# Designing a minibinder against prefoldin subunit beta

The site on this target, prefoldin subunit beta from Dacini (possibly a single domain of it), poses a mixed chemical problem. Strand backbones offer hydrogen bonds, aromatic and aliphatic side chains offer greasy surface, and charges lie among them. A 64-residue binder has to accommodate all three.

Target sequence: MDQKPQIYSKYAILTRTTELRMHTSAEVPCDRSTEVQTFTMVGGTLIKMFQTKVPVEIAGSRNMSTVQILDLVHHKPIYENLYECPQDNLLKVSETLWPYVIAIMEPERRLQLVKKIEHCKWIIYLKINDLVRVSGAAFGKKSIYYDCIIRYIGNVAELYPVGYVFGLELLV

Starting binder: MIELLEEKKVTADGEEYDKFIFKVTDDDGKEMKVLLLVNKDGRAFLFLTPVSGKGNVPLYKRKR

Structure prediction before any mutation:
């Protein structure tokens, strides 16, 4: 009888502002004194989830996940510790979508993108030579749209340290 | 608000471009950087994140 190891997405974002309790390394909490270390993190915070090698029991899982908080922008392990996070406060992000999500510097806007499921499906299938439109709103021209051809999808470290940007040829 | 951060000439794949890096600040004070390349023929290439600006996704499917 084969055991089926449970495979988790390694990446997620918080769905809402969450108080994260620091996880100690001991399997049994040895220091249950009044000094509980917690951090409050906003919705859209980048999360790395740690998967269990073998599911121990579903009824005993307590609907919590062990997570690490990612700070990809500063390239510093400010949050090296592990935390416990309610599973309901996590929104898993596929490896295919992740590069687009981490390129968004503002947590609220990451969450807004990930919640637009059909839009995310469209984004991950974009390819070189696809026709798209860009809103001029970012440039103060809210009523203007520009027709473009995708010529590049990838990292441009000079602009952003991580994630994907689109390189767009402007038509006309 | 748009602020020019860098302007110089670069060469890529044997073709010369004017390179511009702008800092764009929207009405809510949110910042992003945009890269613009323009070749001698006037073809323009804009590099930006897939989501920028408040409340909108920057890319839309062209309906044709």
């Amino acid at each position: 009888m084969d055991q089926k190891p449970q495979i988790y997405s390694k990446y997620a974002i918080l769905t809402r502002t969450t108080e994260l309790r620091m996880h100690t390394s001991a399997e049994v909490p040895c220091d249950r004194s009044t000094e509980v270390q917690t951090f409050t993190m906003v919705g859209g915070t980048l999360i790395k989830m740690f998967q269990t090698k073998v599911p121990v029991e579903i009824a005993g899982s307590r609907n919590m996940s062990t997570v690490q908080i990612l700070d990809l922008v500063h390239h510093k392990p400010i949050y090296e510790n592990l935390y416990e996070c309610p599973q309901d406060n996590l929104l898993k992000v596929s490896e295919t979508l992740w590069p687009y999500v981490i390129a968004i510097m503002e947590p609220e806007r990451r969450l807004q993108l990930v919640k637009k499921i059909e839009h995310c499906k469209w984004i991950i299938y974009l390819k070189i030579n696809d026709l798209v439109r860009v809103s001029g709103a970012a440039f103060g021209k809210k009523s203007i749209y520009y027709d473009c051809i995708i010529r590049y999808i990838g990292n441009v470290a000079e602009l952003y340290p991580v994630g994907y940007v689109f390189g767009l040829e402007l038509l006309v | 608000m748009i602020e020019l951060l860098e302007e110089k000439k670069v060469t890529a794949d044997g073709e010369e471009y004017d390179k511009f890096i702008f800092k764009v600040t929207d009405d809510d004070g949110k910042e992003m950087k945009v890269l613009l390349l323009v070749n001698k023929d006037g073809r323009a290439f804009l590099f930006l994140t897939p989501v920028s600006g408040k409340g909108n996704v920057p890319l839309y499917k062209r309906k044709r």

Every structure and outcome here is a model's prediction, plausible but untested by experiment. Each mutant is made from, and compared with, the running best, initially the starting binder. Residues numbered 100 or above are the target's; the others are the binder's.

## 1. Leu35His, Arg43Gln, Phe45Tyr

What do Leu35His, Arg43Gln and Phe45Tyr do to binding?

They are predicted to impair it severely, leaving no reliable complex. In the starting binder, Leu35 on strand 3 rests against target Leu159. On strand 4, Arg43 forms a salt bridge with Glu169, and Phe45 lies against Arg151 and Glu169. Added polarity or the removed charge could be responsible.

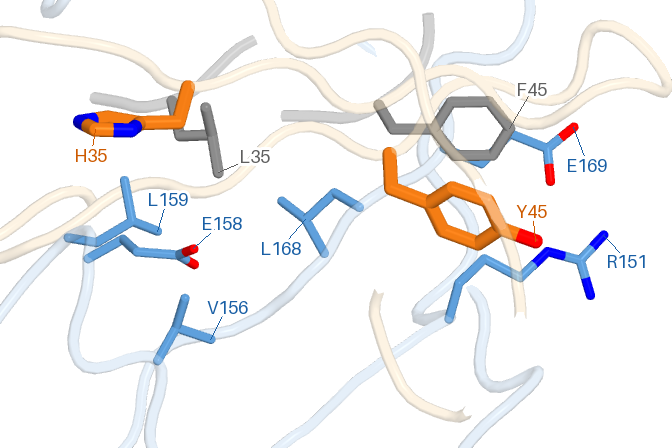
Phe45Tyr and Leu35His near target Arg151, Leu159 and Glu169, with old side chains gray, new ones orange and target residues blue. Here and below, any dashes link polar atoms that lie close in one sampled model; only those that persist from model to model count as bonds in the text.

## 2. Glu6Tyr, Leu35Tyr

Do Glu6Tyr and Leu35Tyr make the binder stickier?

No, it is predicted to be far less sticky, with no dependable placement. Removing Glu6 from strand 1 should relieve repulsion from target Glu158, so suspicion falls on tyrosine being too bulky for Leu35's place against Leu159.

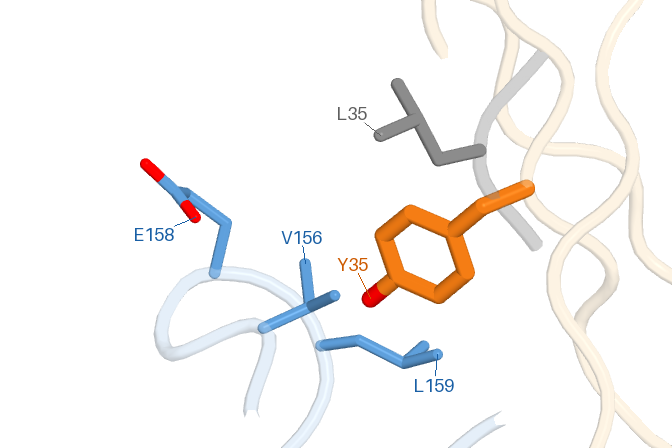
Leu35Tyr beside target Val156, Glu158 and Leu159.

## 3. Glu31Ser, Pro50Ser, Ser52Asp

Is Glu31Ser/Pro50Ser/Ser52Asp worth synthesizing for tighter binding?

Likely yes: predicted binding improves, and this mutant becomes the running best. Loop residue Pro50 sat against target Tyr100 and Phe166, whereas serine only grazes Phe166 and nearby helices. Ser31 brushes Glu106, perhaps more comfortably than an acid could, and position 52 still has no lasting partner. These faint contacts do not explain the gain.

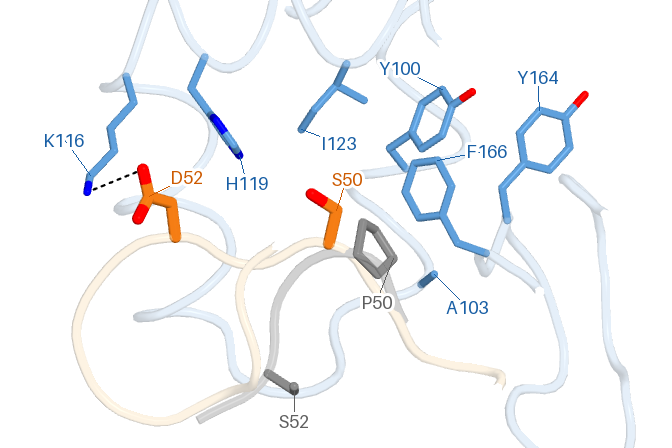
Pro50Ser and Ser52Asp near target Tyr100, His119 and Phe166.

## 4. Phe47Ile, Leu48Tyr

Do Phe47Ile and Leu48Tyr give tighter, looser or the same binding?

Much looser, by prediction, with no trustworthy binding mode. Both sit on strand 4, which pairs with a target strand. Phe47 covers target Tyr152 and Gly167, while Leu48 touches Leu168 and hydrogen-bonds, backbone to backbone, with Phe166. Reshaping both side chains may disrupt that pairing.

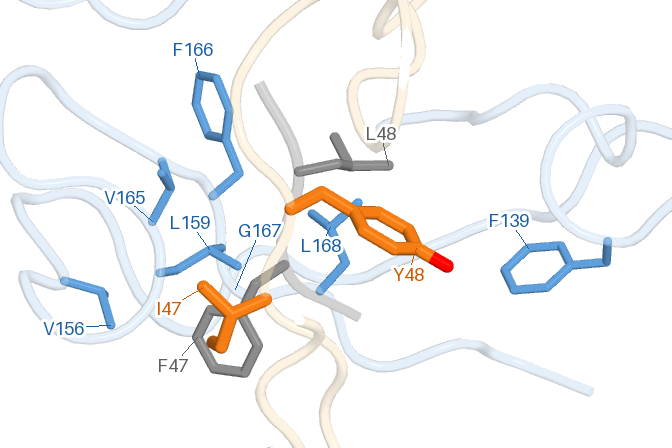
Phe47Ile and Leu48Tyr near target Phe166, Gly167 and Leu168.

## 5. Lys33Gln, Leu35Asn

How do Lys33Gln and Leu35Asn affect binding?

They are expected to impair it greatly, and the binder's position becomes uncertain. Both original residues lean on target Leu159, and Lys33 also hydrogen-bonds to Leu159 and Tyr160. Polar amides probably make poor cover for that leucine.

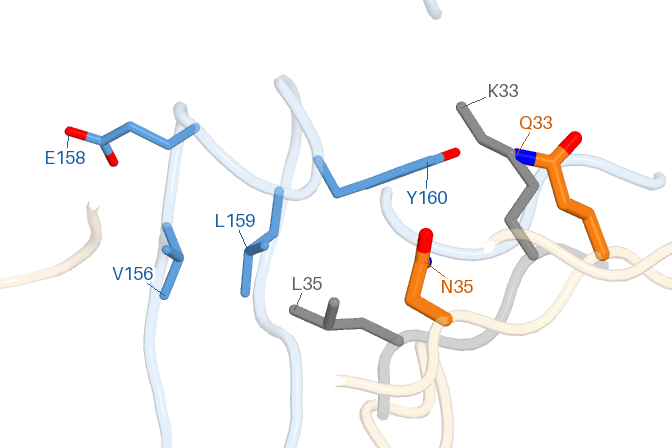
Lys33Gln and Leu35Asn near target Leu159 and Tyr160.

## 6. Ile2Gln, Leu48Trp

Is the binder stickier with Ile2Gln and Leu48Trp?

No, it is modelled as less sticky. Gln2 keeps isoleucine's contact with target Phe139. Trp48 keeps the backbone bond to Phe166 but trades Leu168 for Ala138 and Phe139, and binder Val24 loses Phe139. The large indole may crowd this patch.

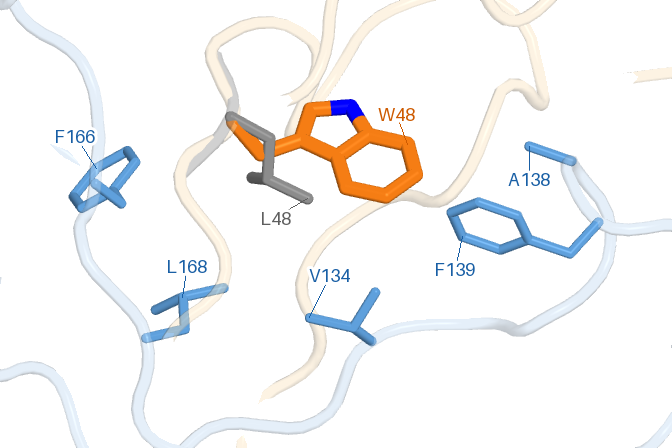
Leu48Trp near target Ala138, Phe139 and Leu168.

## 7. Ala44Arg, Leu48Phe

Does Ala44Arg/Leu48Phe merit synthesis as a tighter binder?

No, it probably binds far worse. Ala44 touched target Leu170 and paired with its backbone; arginine instead bridges to Glu169, close to the like-charged Arg151. Phe48 gives up Phe166 and Leu168 for Tyr152, Val156 and Gly167. With both backbone links gone, strand 4 seems to have slipped out of register.

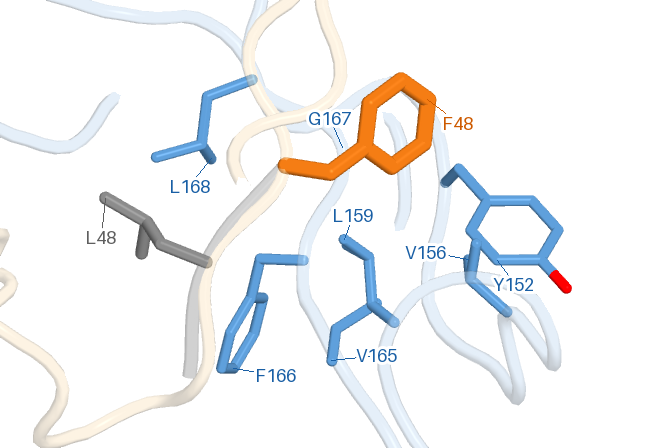
Leu48Phe near target Tyr152, Val156 and Gly167.

## 8. Lys33Val, Tyr60Thr

What is the verdict on binding with Lys33Val and Tyr60Thr?

About the same, by prediction, so the running best stays. Val33 loses a hydrogen bond to target Leu159 but still touches it and bonds to Tyr160. In the loop, Thr60 loses tyrosine's contacts with Ser135 and Tyr145 but keeps the backbone bond to Arg133. Backbone may matter more than side chain here.

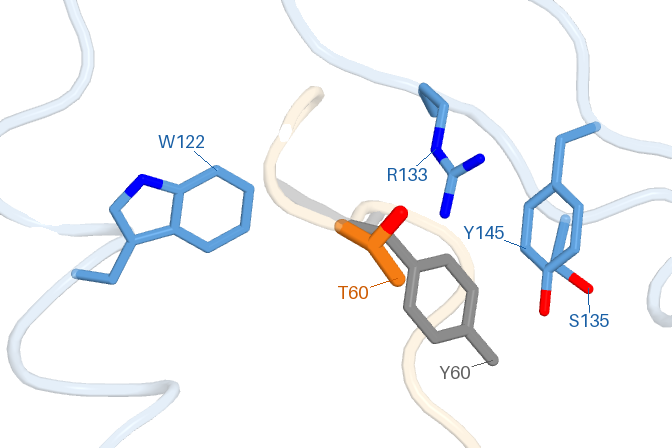
Tyr60Thr near target Arg133, Ser135 and Tyr145.

## 9. Phe45Arg, Thr49Leu, Ser50Phe

What happens to binding with Phe45Arg, Thr49Leu and Ser50Phe?

It is predicted to suffer badly, and no convincing complex emerges. Arg45 would put positive charge where phenylalanine met target Arg151. Larger residues might also overfill the loop, where Thr49 touches Ala103 and Tyr160 and Ser50 skims the helices.

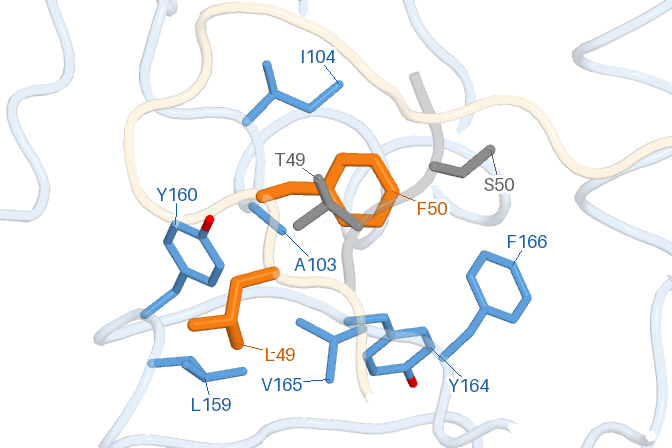
Thr49Leu and Ser50Phe, laid onto the earlier design's pose, near target Ala103, Tyr160 and Phe166.

## 10. Leu35Thr, Leu48Gln

Do Leu35Thr and Leu48Gln add stickiness?

No, predicted stickiness falls sharply, and the binder finds no clear seat. Two leucine-to-leucine contacts, with target Leu159 and Leu168, receive polar replacements, which are probably costly to bury.

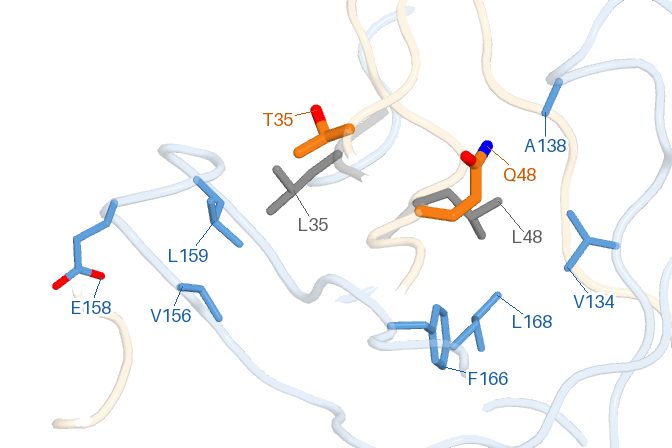
Leu48Gln and Leu35Thr near target Leu159 and Leu168.

## 11. Phe47Ile, Leu48Ile

For tighter binding, is Phe47Ile/Leu48Ile worth making?

No, it is expected to bind far worse. Ile47 leaves target Tyr152 and Gly167 for Leu159 and Val165. Ile48 keeps its contacts and adds Val134, but binder Phe45 and Leu46 lose Arg151 and Leu170, respectively. Hydrophobicity alone seems insufficient: glycine leaves a flat surface that a ring may cover better.

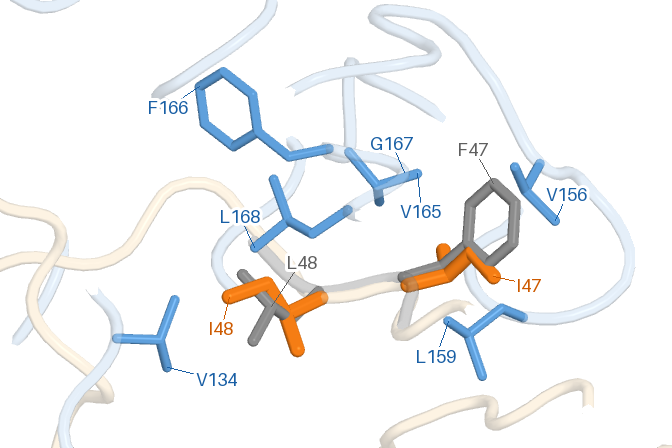
Phe47Ile and Leu48Ile near target Val165, Gly167 and Leu168.

## 12. Leu46Tyr, Phe47Thr

With Leu46Tyr and Phe47Thr, is binding tighter, looser or unchanged?

Far looser in the model, which cannot settle on an arrangement. Leu46 fits against target Phe139 and Leu170 while pairing with the Leu168 backbone. Tyrosine may be too large there, and Thr47 removes the ring over Gly167.

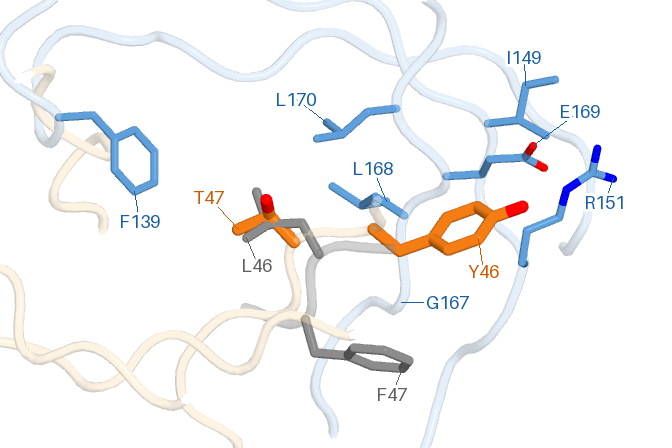
Leu46Tyr and Phe47Thr, laid onto the earlier design's pose, near target Phe139, Gly167 and Leu170.

## 13. Phe47Tyr, Thr49Pro

What effect do Phe47Tyr and Thr49Pro have on binding?

They are predicted to enhance it, and this mutant becomes the running best. Tyr47 keeps a ring on target Tyr152 and Gly167. Pro49 retains Tyr160, loses Ala103 and may stiffen the turn out of strand 4. Elsewhere, binder Met32 gains Phe139 and Ser50 gains Leu113. Neither substitution can be credited alone.

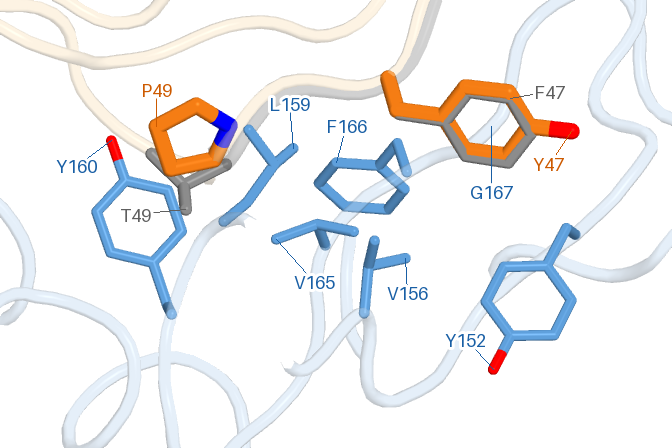
Phe47Tyr and Thr49Pro near target Tyr152, Tyr160 and Gly167.

## 14. Met32Leu, Val34Ile, Pro49Tyr

Do Met32Leu, Val34Ile and Pro49Tyr yield a stickier binder?

No, it is computed to be much less sticky, with no credible placement. Met32 and Val34 on strand 3 both touch target Phe139, and Pro49 meets Tyr160. Tyrosine is the most drastic change, though the two conservative swaps could also spoil the fit.

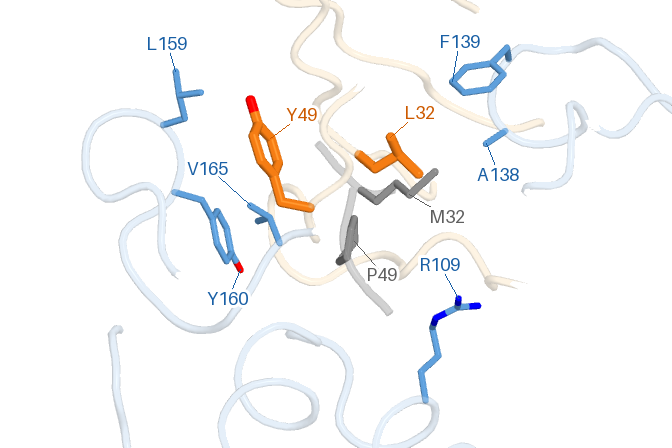
Pro49Tyr and Met32Leu near target Phe139 and Tyr160.

## 15. Lys19Gly, Phe45Met, Tyr47Leu

Is Lys19Gly/Phe45Met/Tyr47Leu a good synthesis candidate for tighter binding?

No, predicted binding is far worse. Gly19 forfeits strand 2's salt bridge to target Glu158. Met45 keeps Arg151 but trades Glu169 for Gly167 and Leu168, while Leu47 moves from Tyr152 and Gly167 to Val156 and Val165. As in mutant 11, an aliphatic residue fails to take the ring's place.

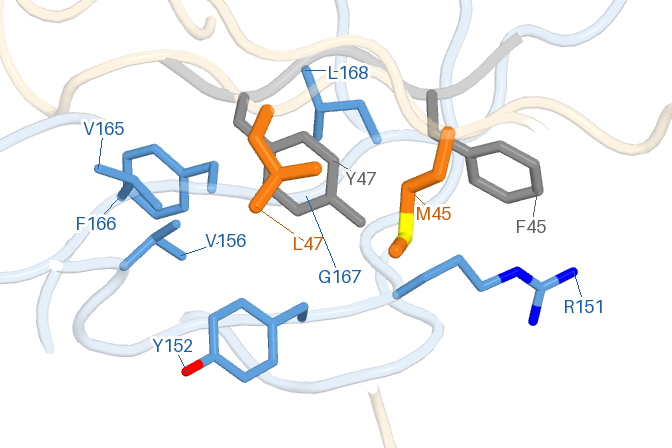
Tyr47Leu and Phe45Met near target Arg151, Tyr152 and Gly167.

## 16. Met32Leu, Ala44Ser

Do Met32Leu and Ala44Ser tighten binding, loosen it or leave it alone?

They are predicted to loosen it. Ser44 preserves both of alanine's interactions with target Leu170, but Leu32 loses Phe139 and merely brushes Tyr160. Methionine's longer reach may matter, although serine's polarity could also contribute.

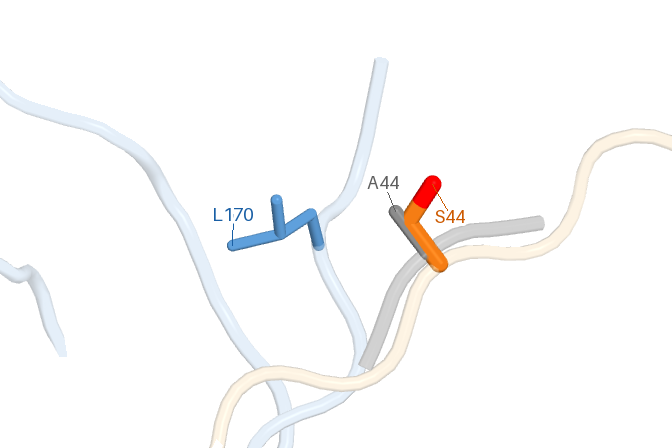
Ala44Ser beside target Leu170.

## 17. Ala44Phe, Lys63Trp

What do Ala44Phe and Lys63Trp do to binding?

They leave predicted binding about unchanged and are not kept. Phe44 touches target Leu170 and pairs with its backbone, just as alanine does, so there appears to be room to spare. Neither residue at position 63 steadily engages the target.

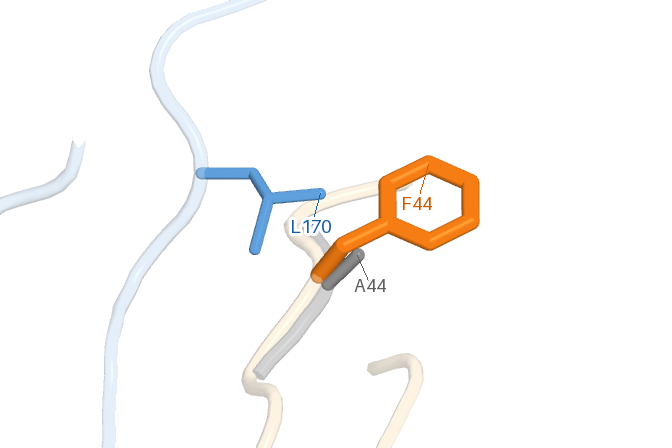
Ala44Phe beside target Leu170.

## 18. Val24Leu, Pro49Leu, Gly55Glu

Will Val24Leu, Pro49Leu and Gly55Glu make the binder stickier?

No, it is expected to be far less sticky, and its pose becomes unreliable. Val24 touches target Phe139, Pro49 touches Tyr160, and the Gly55 backbone bonds to Lys116. Replacing both proline and glycine may distort the loop.

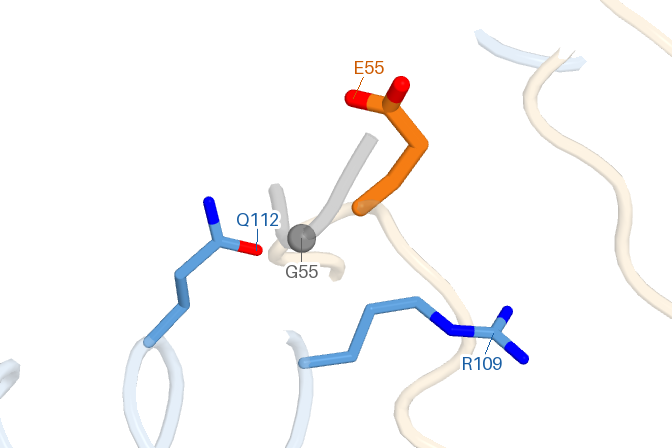
Gly55Glu, laid onto the earlier design's pose, near target Arg109 and Gln112.

## What this target wants

The best design overall is mutant 13, carrying Glu31Ser, Phe47Tyr, Thr49Pro, Pro50Ser and Ser52Asp. It is predicted to bind far better than the starting binder, with a confidently modelled interface.

Final binder: MIELLEEKKVTADGEEYDKFIFKVTDDDGKSMKVLLLVNKDGRAFLYLPSVDGKGNVPLYKRKR

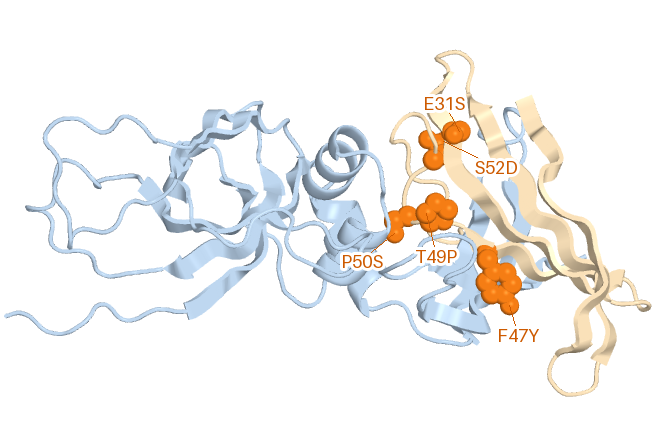
The final complex, with the target pale blue, the binder pale orange and side chains that differ from the start as orange spheres.

Because substitutions always came in groups, preferences at single positions are inferences. The predictions favor keeping strand 4 in register, with binder positions 44, 46 and 48 paired to the backbones of target Leu170, Leu168 and Phe166. They favor aromatic rings at 45, against Arg151 and Glu169, and at 47, over Tyr152 and Gly167. Leucine suits 46 and 48, as well as 35 beside Leu159.

Around target Phe139, they favor the existing hydrophobic cluster of Ile2, Val24, Met32 and Val34. In the loop they favor compact residues (Pro49, Ser50 and Gly55), and at the edges the salt bridges from Lys19 to Glu158 and Arg43 to Glu169. Positions 33, 60 and 63 look more forgiving.

They disfavor polar or bulky residues at 35 and 48, loss of the ring at 47, large side chains at 49, and arginine at 44 or 45, near target Arg151.